Side-chain replacements in a minibinder against a Corynebacterium WYL domain-containing protein

The target, a WYL domain-containing protein from Corynebacterium (possibly a single domain of it), had the sequence: MGRQDKAVHRLTNLVFALQEADRQGGRMLTPEWIRRNVDGYADSTQEAFQRRLIRDITTLGRAGVPLEQRSAGADGGTAYRLLTDRYELPEVSFTPEEAAVLGMAGDLGESSELGVFARSGWTKLAAAGVRRDLSEAPVFTTVNDSHRLSAEVLNNILTVIRAGLRMSFDYVATPTSEPVRRTMDPWALVPLQDRLFLVGHDIDRDAPRSFRVLRIAKVYGKRTPATHPRPETNLQEVVEKSLRALHQRVDAVLTIPEGMAHELAAAGERRADGRTELLDVDRTWLARTAAGFAPDVIVHEPADVRADVIALLKGVSR

The starting binder, 63 residues long, had the sequence: MKFKISFIELLELYINADRLKKIFEREYGAEELAKILERAMDKLEKKFPEQIKFIRKIIKLRR

The predicted pose of the binder on its target:
């Protein structure tokens, strides 16, 4: 979950609204139109709105955004337009590596806070920085022996996504796990809570899944076309749902010896038979915490959590 | 490589680059990516100092 920045959202929307209105014949925007149509100006009072708009216009002007103001009729209101003689900045140069990493930033913006805006700048950078010929040998030999994320891994993922191809990758669920080969029709890279996720249709599970990009060790592009297109749904919500599913809630029955595992004991109530009942607790937390007090703490129910605890003690990850 | 970029595109690019840089700085093994991104952002700051000054102000207000 990223932090929402309402000021950035509001100012950006205002600039885009002014640019779109100018593109449509140089239309000027009135404060009334802005309040109704620009996201982020839903202040409770007209006075609060007017003060916010004036501050925002001043901020844009101080930053060199070329704005024109004119009187808008008999009531003395103002109207605003962007002075656009195609305000284009001087050219800038990047190395191929720099262009590739900047292109990744553009792809992330597609799925988040700026999602209503055109992606033309990202396309120019992505085309220049992420050129790979996938028509011949799509197997990428990027080895991340310490599970380090590299520009090459990210570029390979983005290249496969843009080519509309199925991909395979080696996924390492925990630092001590052996890699497991996964196959998916990838849709996007999605940032959430300062982490980066690969989202797509998992072929092995026949369902949408998300994978933390940092845990992807190798990427293998295939010449096989993807057959599960990107859904119209908000992919950030897909990632959030996947994370919530990993944090399943369960009811459990444990044996907790007196004076031990206070963290677990405090989460539940001791029954007359001497066992402790935990209601509505996080499944992953329960399994990990109980494993830390094995063999003294015993999970009796549910059986699948008991199995997970045993697997953790044997060094096998699910 | 040379690119023409509008103010709107620069705004989007820099804000998202700042966000991505923070992700890379936090992730184990992503330090080289963070350095590459920082170099690219430094080039933008040197080329567009007034625009980036405004954009950094927007970013700071988010925080």
């Amino acid at each position: 979950m990223g932090r929402q920045d309402k000021a950035v959202h509001r100012l950006t929307n205002l600039v885009f609204a002014l640019q779109e209105a100018d593109r449509q014949g140089g239309r000027m925007l009135t404060p009334e139109w802005i309040r109704r149509n620009v996201d982020g100006y839903a202040d409770s009072t007209q006075e609060a709105f007017q003060r916010r708009l004036i501050r925002d216009i001043t901020t844009l002007g101080r930053a060199g955004v070329p704005l024109e103001q004119r009187s808008a009729g008999a009531d003395g209101g103002t109207a605003y337009r962007l002075l656009t003689d195609r305000y284009e900045l001087p050219e800038v140069s990047f190395t191929p590596e720099e262009a590739a990493v900047l292109g990744m930033a553009g792809d992330l913006g597609e799925s988040s806070e700026l999602g209503v805006f055109a992606r033309s700048g990202w396309t120019k950078l992505a085309a220049a920085g992420v050129r790979r010929d996938l028509s011949e040998a799509p197997v990428f030999t990027t080895v991340n022996d310490s599970h380090r994320l590299s520009a090459e891994v990210l570029n390979n993922i983005l290249t496969v996504i843009r080519a509309g191809l199925r991909m395979s990758f080696d996924y390492v669920a925990t630092p001590t796990s052996e890699p497991v080969r996964r196959t998916m029709d990838p849709w996007a890279l999605v940032p959430l809570q300062d982490r980066l996720f690969l989202v797509g249709h998992d072929i092995d599970r026949d369902a949408p899944r998300s994978f933390r990009v940092l845990r992807i060790a190798k990427v293998y592009g295939k010449r096989t076309p993807a057959t599960h297109p990107r859904p119209e749904t908000n992919l950030q919500e897909v990632v959030e749902k996947s994370l919530r599913a990993l944090h399943q809630r369960v009811d459990a029955v444990l044996t907790i010896p007196e004076g031990m595992a206070h963290e677990l004991a405090a989460a539940g109530e001791r029954r007359a038979d001497g066992r402790t009942e935990l209601l509505d607790v996080d499944r992953t937390w329960l399994a990990r915490t109980a494993a830390g007090f094995a063999p003294d703490v015993i999970v009796h129910e549910p059986a699948d959590v008991r199995a997970d605890v045993i697997a953790l003690l044997k060094g096998v990850s699910r | 490589m040379k690119f023409k970029i509008s103010f709107i595109e620069l705004l989007e690019l820099y804000i998202n680059a700042d966000r991505l840089k923070k992700i890379f700085e936090r992730e184990y093994g992503a330090e080289e990516l963070a350095k590459i991104l920082e170099r690219a952002m430094d080039k933008l700051e040197k080329k567009f100092p007034e625009q980036i000054k405004f954009i950094r102000k927007i970013i700071k207000l988010r925080r």

The site was largely helical, combining nonpolar target residues such as Phe94, Val101, Leu102 and Leu214 with charged ones such as Glu98, Asp194 and Arg212. The binder met it with a short strand and three helices. All structures and changes in binding described here were predicted by computation, and none was measured. Each trial modified the best design so far, called the reference. Replaced residues always belong to the binder, and their contact partners to the target.

The first trial combined M1I, Y28N and L61K. Met1, in the strand, formed a backbone hydrogen bond with Phe94 and touched Pro96 and Ala128, while Tyr28 grazed His147 and Leu214, and Leu61 grazed Asp5. The set was computed to be neutral and was dropped. Ile1 kept the methionine's contacts, and Asn28 and Lys61 found no lasting partner, so apparently little of value was exchanged.

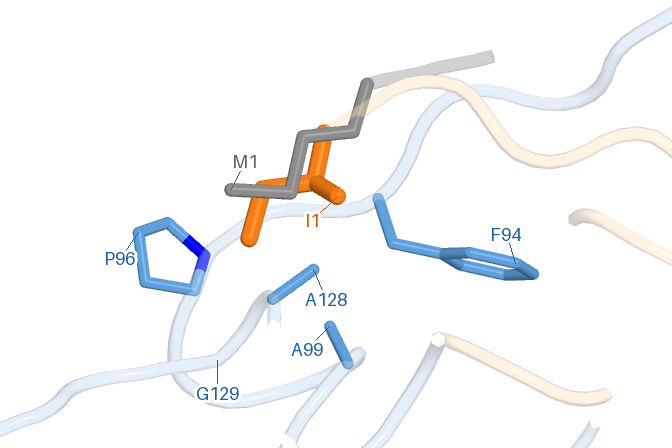
M1I beside the target's Phe94, Pro96 and Ala128, with the old side chain gray, the new one orange and target residues blue. Each close-up shows one of several predicted models, with close polar atoms joined by dashes; the text follows the consensus of the predictions, so the two can differ.

Y28F and A30N came next, replacing the same tyrosine and a loop alanine that just reached Leu149. The pair was computed to be favorable and became the reference. Phe28 rested against Ser150, Leu196, Val213 and Leu214, and Asn30 hydrogen-bonded to the backbone of His147, although contacts with Leu149 were lost. A ring without its hydroxyl may have suited this mostly nonpolar patch, but either replacement could have supplied the gain.

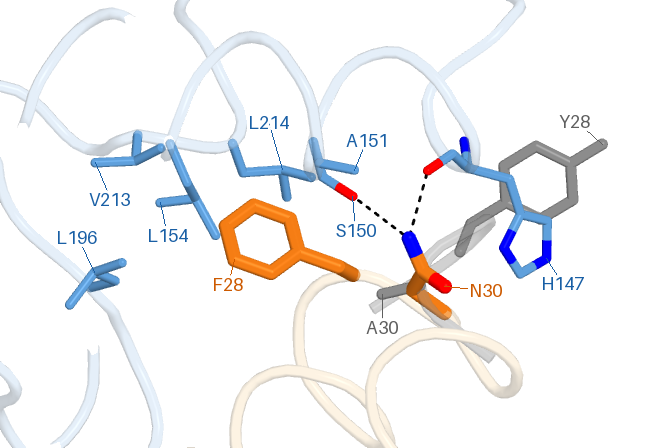
Y28F and A30N near the target's His147, Leu196 and Leu214, with the old binder superimposed on the new pose.

R19I altered a first-helix arginine that hydrogen-bonded to Ser111 and touched Pro191. Computed to be favorable, it was carried forward. Ile19 retained the proline contact, and the binder's Asn16 gained a hydrogen bond to the backbone of Ala105. A compact nonpolar side chain probably matched the proline ring better than a flexible, charged one.

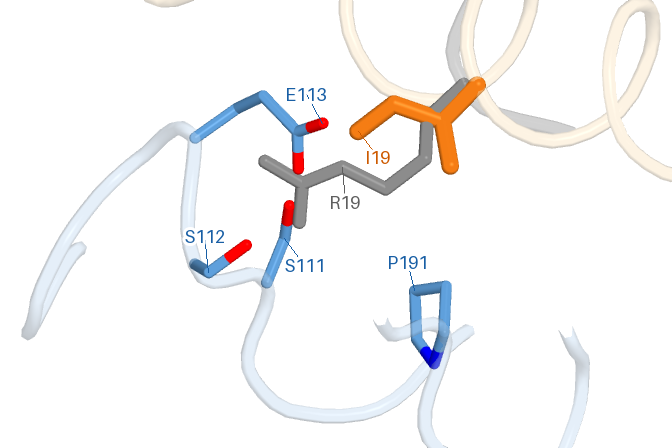
R19I beside the target's Ser111, Glu113 and Pro191.

I5R, L11V and A17W were tried together. Ile5 lay against Val92 and Trp122, Leu11 lightly touched Val15 and Phe16, and Ala17 brushed Leu102 and Ala105. The combination was computed to be strongly unfavorable and was discarded. No reliable bound arrangement emerged, so contacts could not explain the result. A charge among nonpolar neighbors at position 5, or crowding at 17, was a plausible cause.

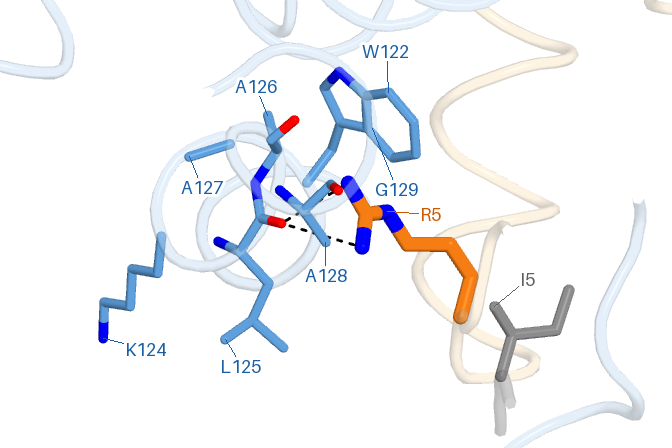
I5R near the target's Trp122, Lys124 and Leu125.

M1I was then joined with K57M and I58V. Met1 still met Phe94 and Ala128, while Lys57 and Ile58, in the third helix, touched Val8 and Thr12, respectively. This variant was computed to be unfavorable, leaving the reference in place. Ile1 preserved the backbone bond, but Met57 and Val58 made only glancing contacts, and the binder's Phe54 left the target's Leu11. Looser packing of the third helix may have been responsible.

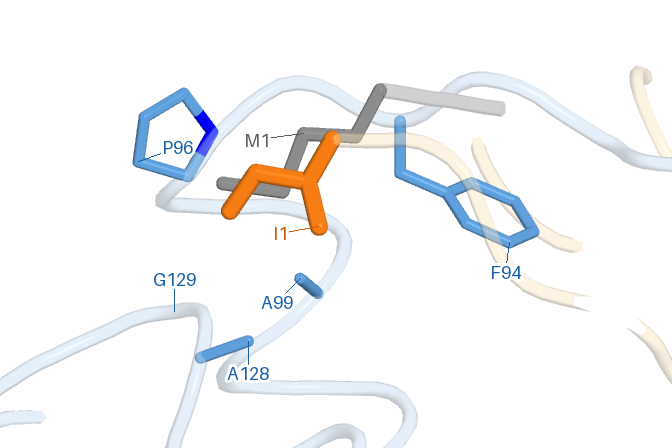
M1I with the target's Phe94, Pro96 and Ala128.

Another trial introduced K2A, L10H and L37Y. Lys2 skimmed Glu91, Val92 and Ser93, Leu10 just reached Leu89, and Leu37, in the second helix, sat against Val101 and Leu102. These replacements were computed to be highly unfavorable and were not kept. The binder could not be placed with confidence. Polar rings may have fitted poorly where leucines had been, though the cause remained unresolved.

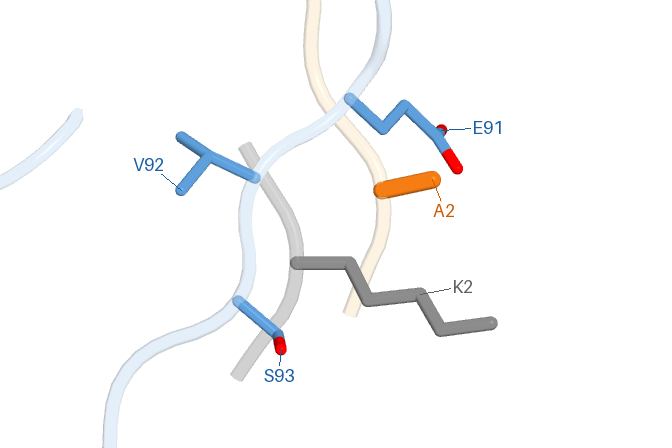
K2A near the target's Glu91, Val92 and Ser93, with the variant superimposed on the earlier design's pose.

R26I, E27A and K47T each replaced a charged residue. Arg26 formed a salt bridge with Asp194, and Lys47 touched Pro90. Glu27 paired with Arg212, hydrogen-bonded to the backbone of Leu196 and lay against Arg195 and Leu214. The change was computed to be unfavorable by a wide margin, and the reference stood. Ile26 and Ala27 had no persistent contacts, and Thr47 only marginal ones. Losing charge complementarity at the end of the first helix was the likely cost.

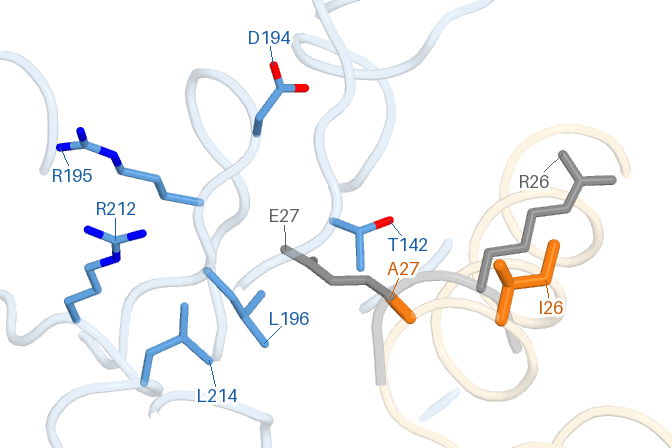
E27A and R26I with the target's Asp194, Leu196 and Arg212.

F7W, E12F and E50K followed. In the first helix, Phe7 touched Val65 and Pro66, and Glu12 hydrogen-bonded to Gln19 and touched Ser120; Glu50, in the third, had no stable partner. Together they were computed to be favorable, giving a new reference. Trp7 met Val15 and Val65 and hydrogen-bonded to the backbone of Ala63. Phe12 settled among Gly106, Leu114, Ala126 and Ala127, and Lys50 reached Gly64. Greater burial of nonpolar surface probably helped, although the individual contributions were not separated.

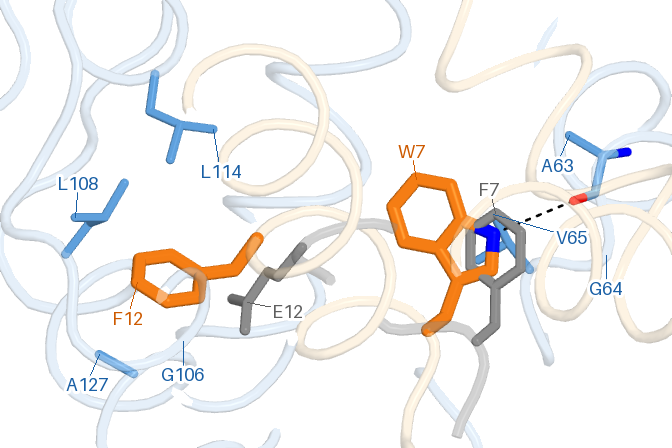
E12F and F7W among the target's Ala63, Val65, Leu114 and Ala127.

N16A and E27V replaced the asparagine bonded to the backbone of Ala105 and the glutamate that engaged Arg212 and Leu196. The pair, computed to be unfavorable, was set aside. Ala16 still touched Ala105, and Val27 touched Arg195 and Leu196, but their hydrogen bonds and the salt bridge were gone. Nonpolar contact seemed an inadequate substitute.

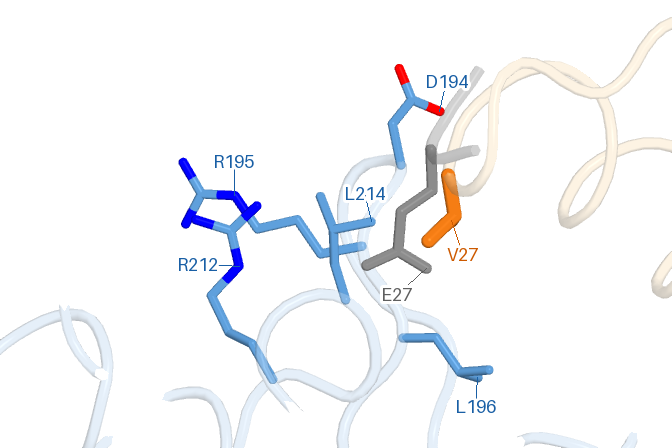
E27V beside the target's Arg195, Leu196 and Arg212.

I8S changed a first-helix residue lying against Phe16, Gln19 and Trp122. Predicted binding was essentially unchanged, so the reference was retained. Ser8 hydrogen-bonded to Gln19, perhaps offsetting the lost packing.

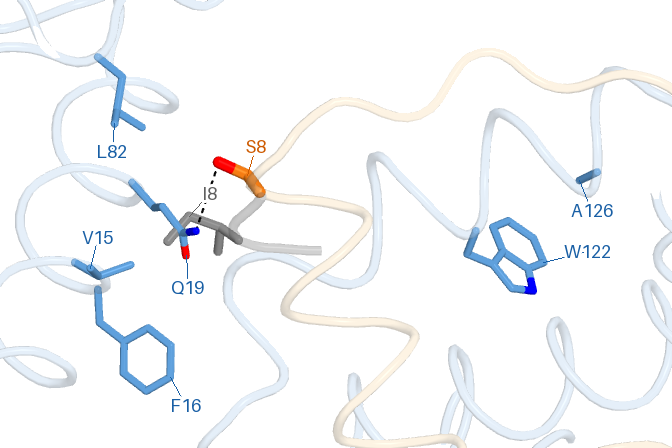
I8S near the target's Phe16, Gln19 and Trp122.

In the second helix, E32F replaced a glutamate in faint contact with His147. It too was computed to be neutral and was not adopted. Phe32 lay against Val143 and His147, a gain possibly balanced by the loss of the salt bridge between the binder's Glu9 and the target's Arg86.

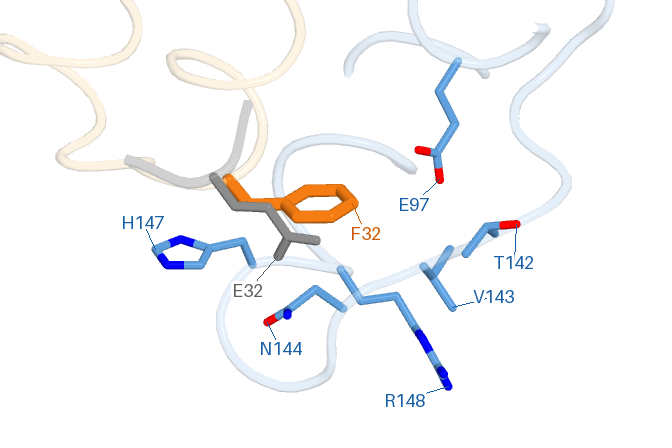
E32F beside the target's Val143 and His147.

S6N exchanged a loop serine that rested on Arg86. No appreciable change in binding was computed, and serine stayed. Asn6 only grazed Leu89, and the binder's Glu9 again parted from Arg86, suggesting that contact with this arginine mattered little.

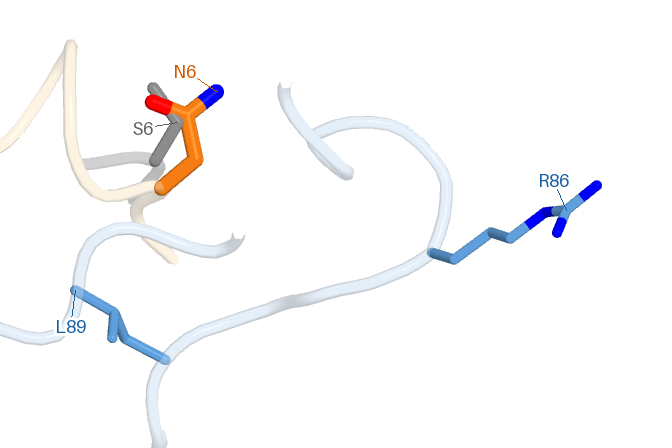
S6N with the target's Arg86 and Leu89.

E9V was paired with A17E. Glu9 formed salt bridges with Arg86 and Arg132, touched Ala126, Gly129 and Val130, and lay near the like-charged Asp133; Ala17 still brushed Leu102 and Ala105. The trial was computed to be markedly unfavorable and was rejected. The binder shifted, with Val9 against Gly129, Val130 and Asp133 and Glu17 lacking a steady partner. Lost ion pairing could have contributed, as could poor tolerance of larger residues at position 17, which would also fit the trial containing A17W.

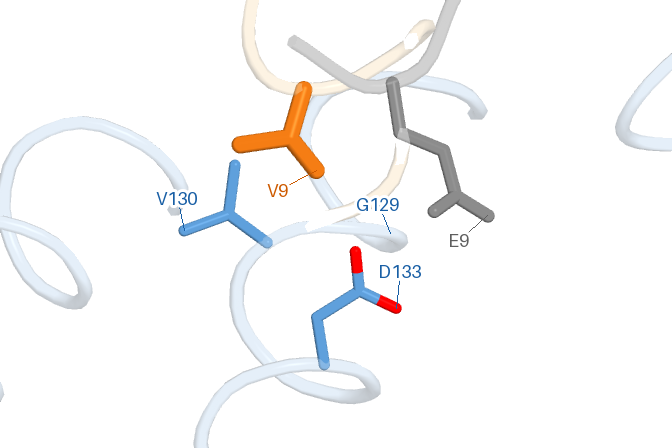
E9V near the target's Gly129, Val130 and Asp133, with the old binder superimposed on the new pose.

N30F and I36V altered the loop residue touching His147 and a second-helix residue against Glu97, Glu98 and Val101. They were computed to be unfavorable and were left out. Phe30 met Ser150 instead, while Val36 kept the same partners. These modest differences did not clearly explain the outcome.

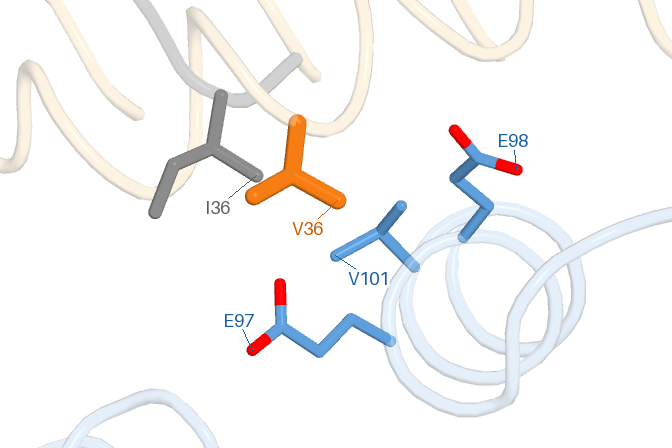
I36V beside the target's Glu97, Glu98 and Val101.

The best design overall carried F7W, E12F, R19I, Y28F, A30N and E50K. It was computed to be far more favorable than the start, with a confidently predicted interface.

Its sequence was: MKFKISWIELLFLYINADILKKIFEREFGNEELAKILERAMDKLEKKFPKQIKFIRKIIKLRR

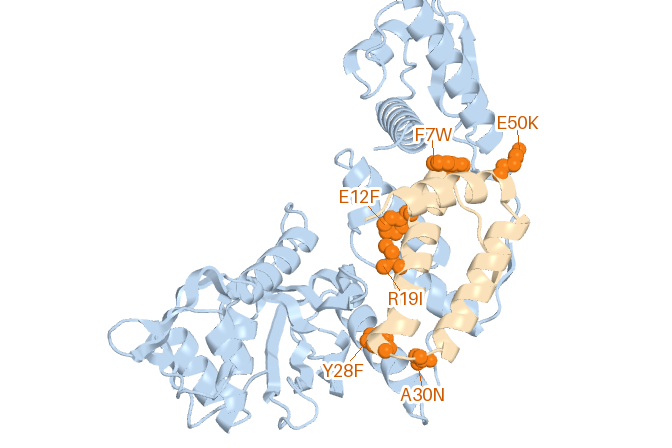
The final complex, with the target pale blue, the binder pale orange and side chains differing from the start as orange spheres.

The predictions favored a binder whose first helix carried much of the interface, with aromatic residues at 7, 12 and 28 and isoleucine at 19 covering nonpolar target surface. Only the gain at 19 was isolated. They also favored retaining polar partners: the binder's Arg26 and Glu27 opposite Asp194 and Arg212, its Glu9 opposite Arg132, and its asparagines at 16 and 30 beside Ala105 and His147. In the second helix, the preferred design kept aliphatic Ile36 and Leu37 against the target's Val101, while the replacements tried at binder positions 6, 8 and 32 made little difference. Judging from combined replacements, the predictions argued against enlarging Ala17, placing a charge at 5, putting polar rings at 10 and 37, loosening the contacts of 57 and 58, or trading the salt bridges at 9, 26 and 27 for nonpolar side chains.